The target is a CdiI immunity protein domain-containing protein from Planotetraspora, possibly just one domain of it.

Target sequence: MRPTQAFPILDSVEEHVRLECMDEVVGREALRIMEEVLCVVQAAPHDTSWTAYESWEAAVADLRDHVERLRRDDLTRLSDLRLLFAPTASLQELAISNGWTGHYMSLAERFDGLSLG

Starting binder sequence: QEIIIILIKLAKKLIKKFKKKNQQNDKEIIDLTTPMIMRWMRRNFKEEDEDLEEYEDEIYKLVKKAIKKLQ

Structure prediction before any mutation:
């Protein structure tokens, strides 16, 4: 466990450390959102016909990959995640087709509130 | 007005999807469609969110008119 001491030696690293802390906070909230997305997708019907996904299984696999990456603090696919939440993109289409649009809008507004860049 | 045409097309597309896939009444469809269009505007226009929020009532009326024409 790293102690709660300051980072006194690096003022330019202070900015670097601050950027890393923002990514960690953002990553944790994005994880919570994505866990809810995965849960609702698995509980809802499996219509993927209006999405870019080839199948429901492909959609679930992609969502699980996002969740697993976020759990290990891997933010390399965060840009892809932003695209997934874009208006008219696959998460919105999944929600409309499968009856969870209200839940989706709540999750999407939480996601829009993240300082992702 | 090209922006208004785009918004009308988006509203009709969303309304048709809701009617095709779900048994929702018109009020539910309007209440879901309006915020989805507002979110689209926030993501696609560079204007301040406060400025775009002034349009919400007009978007609501647009969606209401569009759903009535699709009856």
């Amino acid at each position: 466990m790293r102690p709660t001491q300051a980072f006194p030696i690096l003022d330019s690293v202070e900015e670097h450390v601050r950027l890393e802390c923002m990514d960690e906070v953002v990553g944790r909230e994005a994880l919570r959102i994505m866990e809810e997305v995965l849960c609702v997708v698995q509980a809802a019907p499996h219509d993927t016909s209006w999405t870019a996904y080839e199948s429901w299984e492909a959609a679930v696999a992609d969502l699980r990959d996002h969740v697993e990456r976020l759990r290990r603090d891997d933010l390399t696919r965060l840009s892809d995640l932003r695209l997934l939440f874009a208006p008219t993109a696959s998460l919105q289409e999944l929600a409309i087709s499968n009856g969870w649009t209200g839940h989706y809008m709540s999750l999407a507004e939480r996601f829009d509130g993240l300082s992702l860049g | 007005q090209e922006i208004i045409i785009i918004l009308i097309k988006l509203a009709k597309k969303l309304i048709k999807k809701f009617k095709k896939k779900n048994q929702q009444n018109d009020k539910e469809i309007i209440d879901l469609t309006t915020p989805m269009i507002m979110r689209w505007m926030r993501r696609n226009f560079k204007e301040e969110d406060e400025d775009l929020e002034e349009y919400e009532d007009e978007i609501y009326k647009l969606v209401k008119k569009a759903i009535k024409k699709l009856q």

All structures and outcomes here are computed predictions, and none has been checked by experiment.

What does N to Q at position 22, in a binder loop, do to the starting design?

Prediction: The modelled interface is essentially unchanged. Neither amide side chain keeps a lasting contact with the target, so the extra length appears to go unused. The starting design remains the parent.

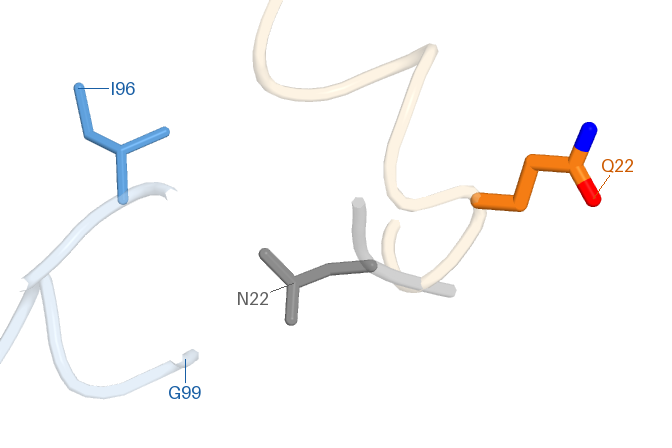
N to Q at position 22 near target I96 and G99, with the old side chain gray, the new one orange and target residues blue. Throughout, dashed lines are the polar contacts of just the one model drawn; the text counts only contacts that most of the models share.

How does L to V at position 32, in the binder's second helix, fare?

Prediction: The modelled interface holds steady, and the parent stays. Valine rests against target T101 as leucine does, suggesting that either hydrophobic side chain serves. Binder K17 loses contact with target I96 at no evident cost.

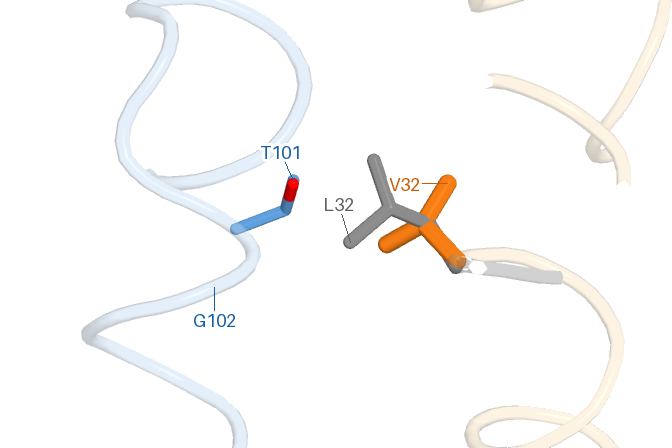
L to V at position 32, with target T101 and G102.

What about L to V at position 10, in the first helix?

Prediction: There is no real change in the modelled interface. Leucine only grazes target T88, so little seems to be lost when the shorter valine makes no regular contact. The parent is kept.

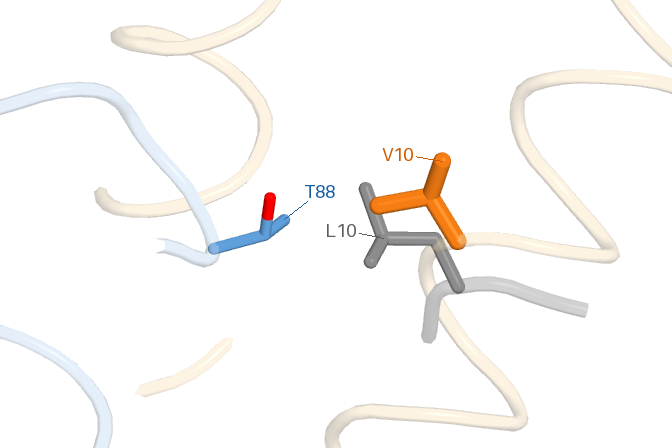
L to V at position 10, with target T88.

What follows from L to A at position 14, in the same helix?

Prediction: The modelled interface deteriorates, and the substitution is dropped. The candidate cannot be placed reliably on the target. Leucine only brushes target Q92 and I96, which hardly explains this, though its bulk may help support the binder's own helices.

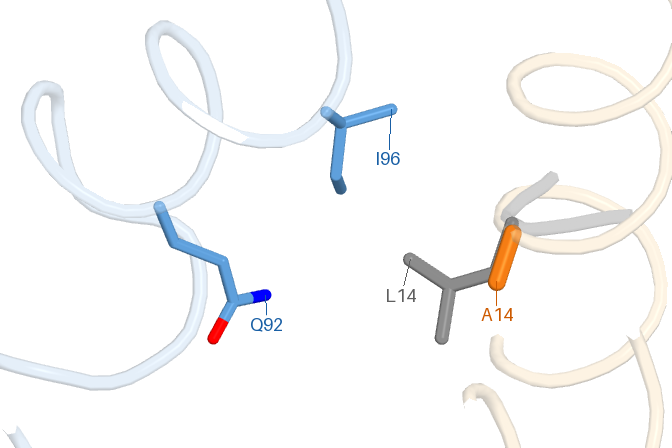
L to A at position 14, with target Q92 and I96.

What is the effect of K to Q at position 61, in the third helix?

Prediction: The modelled interface stays about level, and the parent stands. Neither residue engages the target, so removing a positive charge here seems to matter little.

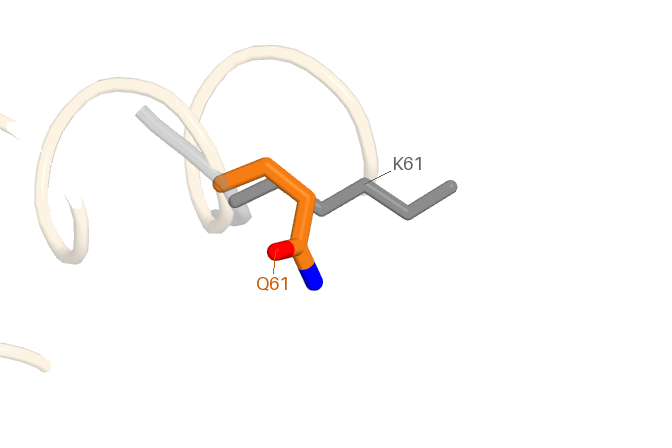
K to Q at position 61, with no target residue near enough to draw.

How does the second helix respond to M to Y at position 36?

Prediction: This candidate's modelled interface deteriorates, so methionine stays. In the parent, its flexible, nonpolar chain nestles among target Q92, I96, T101 and M105. With tyrosine the binder's placement becomes uncertain, perhaps because a broad, rigid ring fits that space poorly.

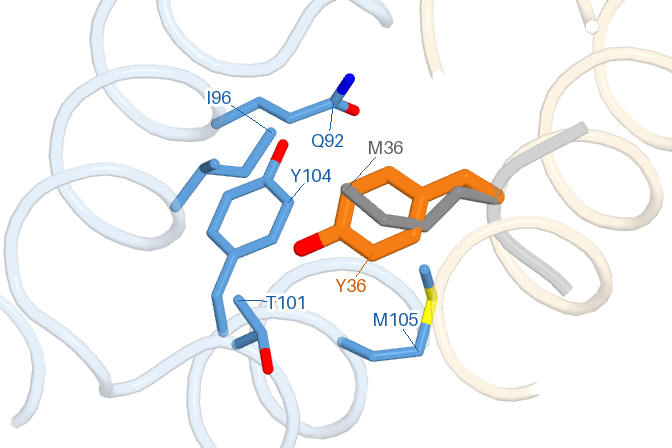
M to Y at position 36, with target Q92, I96, T101, Y104 and M105.

What happens with R to K at position 39, also in the second helix?

Prediction: The modelled interface deteriorates, and arginine is retained. Arginine forms a salt bridge with target D112, hydrogen bonds to target Y104 and the F85 backbone, and lies against target P87, M105 and A108. Lysine keeps the charge but yields no dependable binding position. The reach and multiple hydrogen-bond donors of arginine's guanidinium group probably matter too.

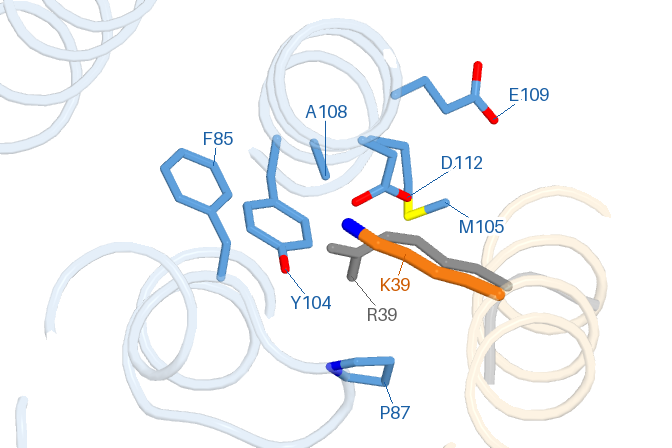
R to K at position 39, with the candidate overlaid on the parent's pose and target F85, P87, Y104, A108 and D112 among the residues shown.

And R to M at position 39?

Prediction: Here too the modelled interface deteriorates, leaving the parent in place. Methionine could mimic arginine's nonpolar stem, but cannot supply its bonds to target F85, Y104 and D112. No trustworthy arrangement of the complex emerges, suggesting that a long chain alone is insufficient.

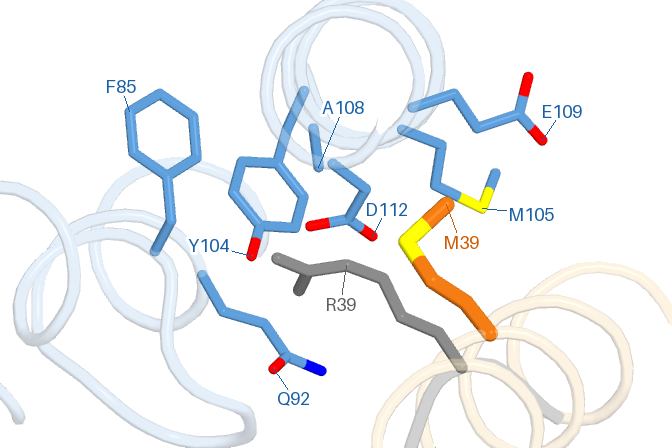
R to M at position 39, with target residues including F85, Y104, M105 and D112.

Where does F to A at position 18, in the first helix, lead?

Prediction: It makes the modelled interface deteriorate and is set aside. Phenylalanine covers target I96 and T101, whereas with alanine the binder's position is unresolved. A methyl group likely leaves too much of this nonpolar surface uncovered.

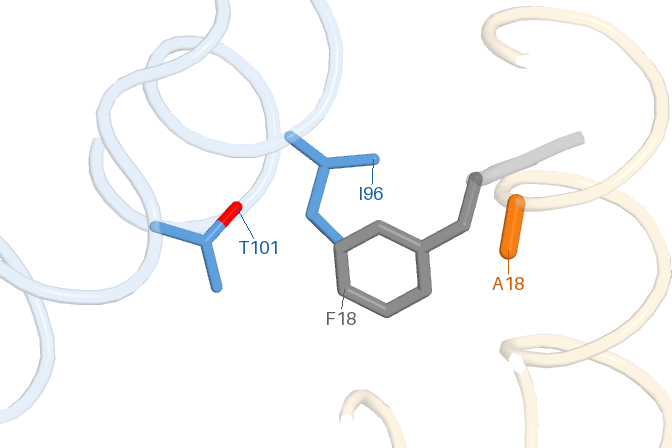
F to A at position 18, with target I96 and T101.

What comes of Q to Y at position 23, in the loop after the first helix?

Prediction: The modelled interface improves greatly, and this candidate becomes the parent. Glutamine has no lasting target contact. Tyrosine lies against target I96 and hydrogen bonds to both its backbone and target T101, so a ring with a polar tip appears well suited here.

Nearby, binder K21 gains hydrogen bonds to target S49 and S97 and contact with target W50, while binder K17 loses touch with I96. Part of the benefit may therefore come from the neighbourhood settling differently.

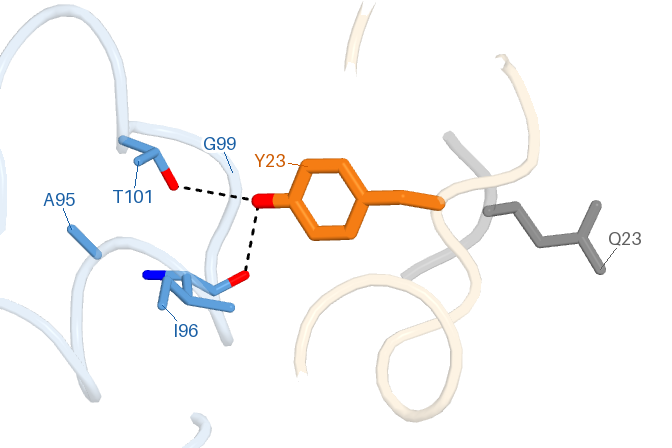
Q to Y at position 23, with the old binder overlaid on the new pose and target A95, I96, G99 and T101 shown.

How does this parent respond to K to L at position 21, in the first helix?

Prediction: The modelled interface deteriorates sharply, so lysine stays. Leucine touches target I96 and S97 but gives up the salt bridge to target D47, the hydrogen bonds to S49 and S97, and the contact with W50. Binder Y23 also loses its packing against I96 and its bond to T101. The lysine seems to steady its neighbour as well as satisfy a polar patch.

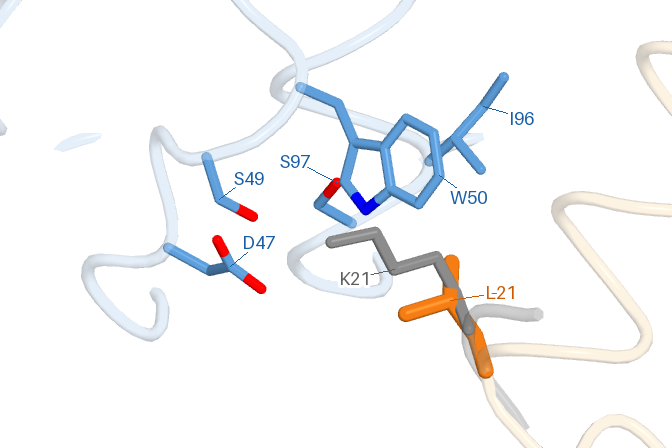
K to L at position 21, with target D47, S49, W50, I96 and S97.

What does R to Y at position 43, in the second helix, bring?

Prediction: The modelled interface improves, and the substitution joins Y23 in a new parent. Arginine contacts target P87 and forms a salt bridge with target D112. Tyrosine keeps the P87 contact, and both lies against D112 and hydrogen bonds to it. With binder R39 already pairing with that aspartate, a hydroxyl-bearing ring may be more useful than another positive charge.

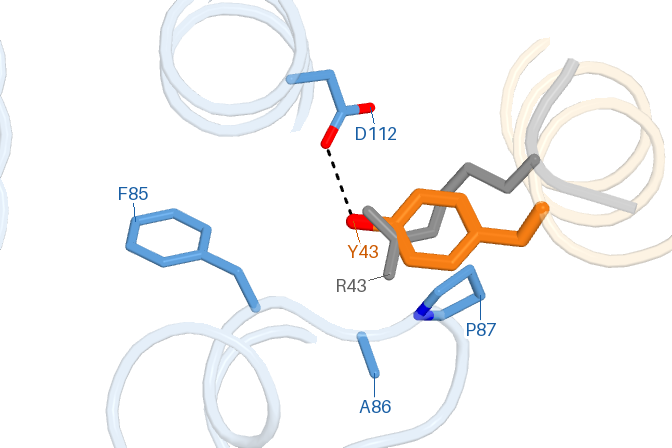
R to Y at position 43, with target F85, A86, P87 and D112.

What results from K to Y at position 21?

Prediction: The modelled interface deteriorates, and the candidate is discarded. Tyrosine still touches target W50 and S97 and adds a hydrogen bond to W50, but lysine's salt bridge to D47 and bonds to S49 and S97 are gone. Farther off, binder R39 loses contact with target M105, and binder R42 its salt bridge to target E109. The ring apparently cannot make up for the charged amine.

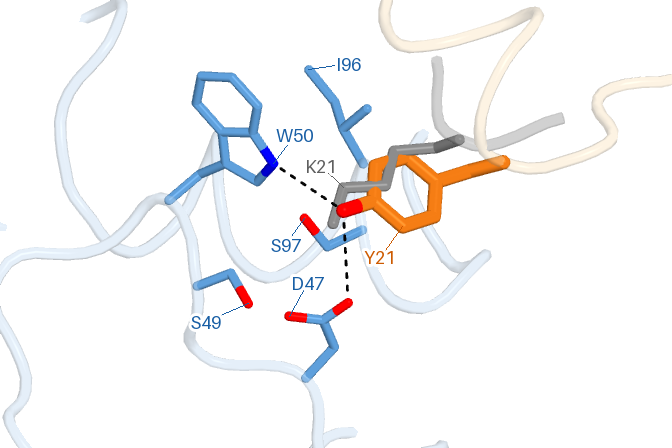
K to Y at position 21, with target D47, S49, W50, I96 and S97.

And K to V at position 21?

Prediction: With valine the modelled interface also deteriorates, and the parent is kept. Like leucine, it touches target I96 and S97 but makes none of lysine's polar bonds, and binder Y23 loses its hold on target I96 and T101. Every replacement tried here forfeits the salt bridge to target D47, a plausible shared cause. The contacts do not explain why leucine's setback is larger.

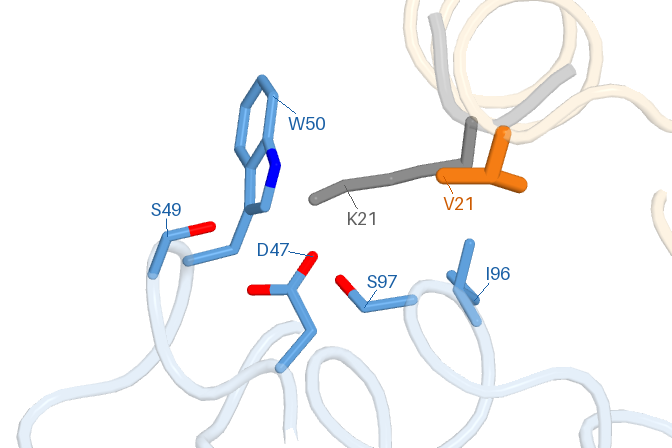
K to V at position 21, with target D47, S49, W50, I96 and S97.

How does M to Q at position 36 turn out?

Prediction: The modelled interface deteriorates severely, and methionine is retained. Glutamine hydrogen bonds to target Q92 and still touches Q92 and M105, but loses I96 and T101. Binder Y23 no longer lies against I96 or bonds to T101, and binder K21 loses its bond to target S97. Taken with the tyrosine result, this suggests the site needs a side chain both flexible and nonpolar.

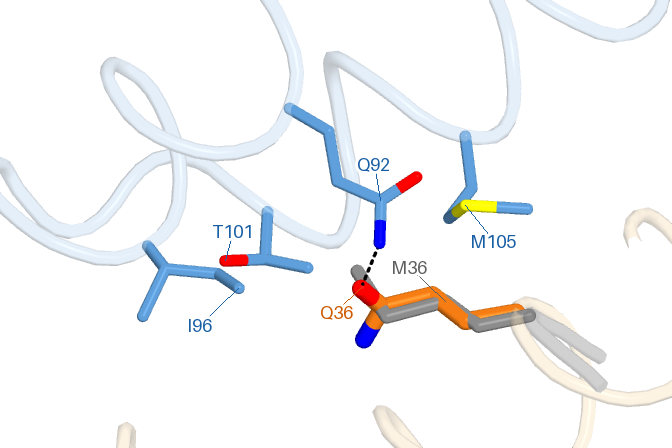
M to Q at position 36, with target Q92, I96, T101 and M105.

What about R to V at position 39?

Prediction: There is a large deterioration in the modelled interface, so arginine stays. The candidate finds no convincing position on the target. Short, uncharged valine cannot reproduce arginine's bonds to target F85, Y104 and D112. Like lysine and methionine, it lacks the guanidinium group that this site seems to require.

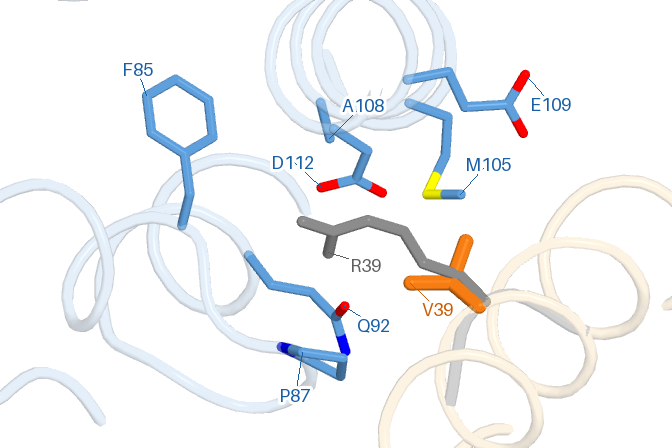
R to V at position 39, with the candidate overlaid on the parent's pose and target F85, P87, M105, A108 and D112 among the residues shown.

What does K to E at position 17, in the first helix, do?

Prediction: The modelled interface deteriorates, and the substitution is not adopted. Lysine lies against target W50 and E93, forming a salt bridge with the latter. Glutamate keeps the W50 contact but puts a negative charge beside E93, probably turning attraction into repulsion.

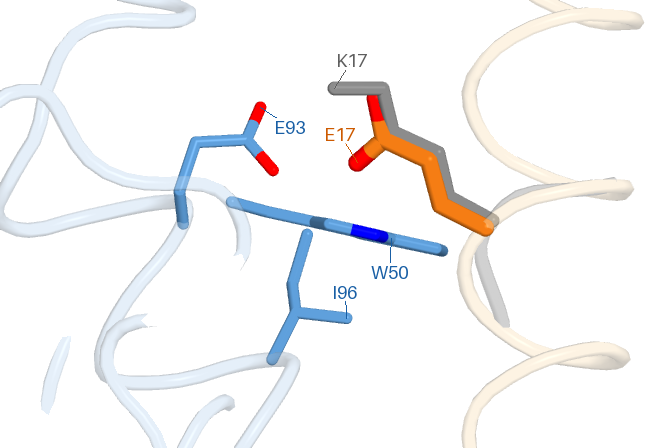
K to E at position 17, with target W50, E93 and I96.

The best design overall carries Q to Y at position 23 and R to Y at position 43. Its modelled interface is greatly improved over the start and is predicted with confidence.

Final binder sequence: QEIIIILIKLAKKLIKKFKKKNYQNDKEIIDLTTPMIMRWMRYNFKEEDEDLEEYEDEIYKLVKKAIKKLQ

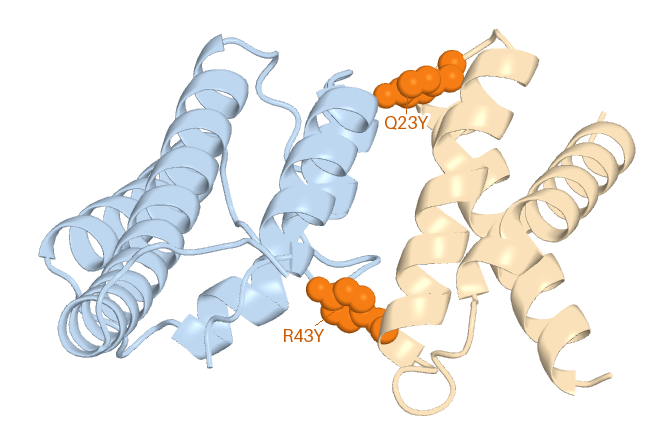
The final complex, with the target pale blue, the binder pale orange and side chains that differ from the start as orange spheres.

For this target, the predictions favor nonpolar cover over its I96, T101 and M105. The binder provides this with an aromatic ring at position 18, a flexible methionine at 36 and a hydrophobic residue at 32, where valine does about as well as leucine. They also favor tyrosines that combine packing with hydrogen bonding, at 23 against target I96 and T101, and at 43 against target P87 and D112.

Around these, the predictions favor positive charges facing the target's acidic residues: binder K17 for E93, K21 for D47, and specifically arginine at 39 for D112, with its bonds to target F85 and Y104. Binder K20, W40 and R42 meet target W50, P87 and E109 respectively, but their importance is untested.

The predictions argue against alanine at binder positions 14 and 18, a ring or polar amide at 36, an uncharged residue at 21, an acid at 17 and replacing arginine at 39. The mild substitutions tried at 10, 22 and 61 make little difference.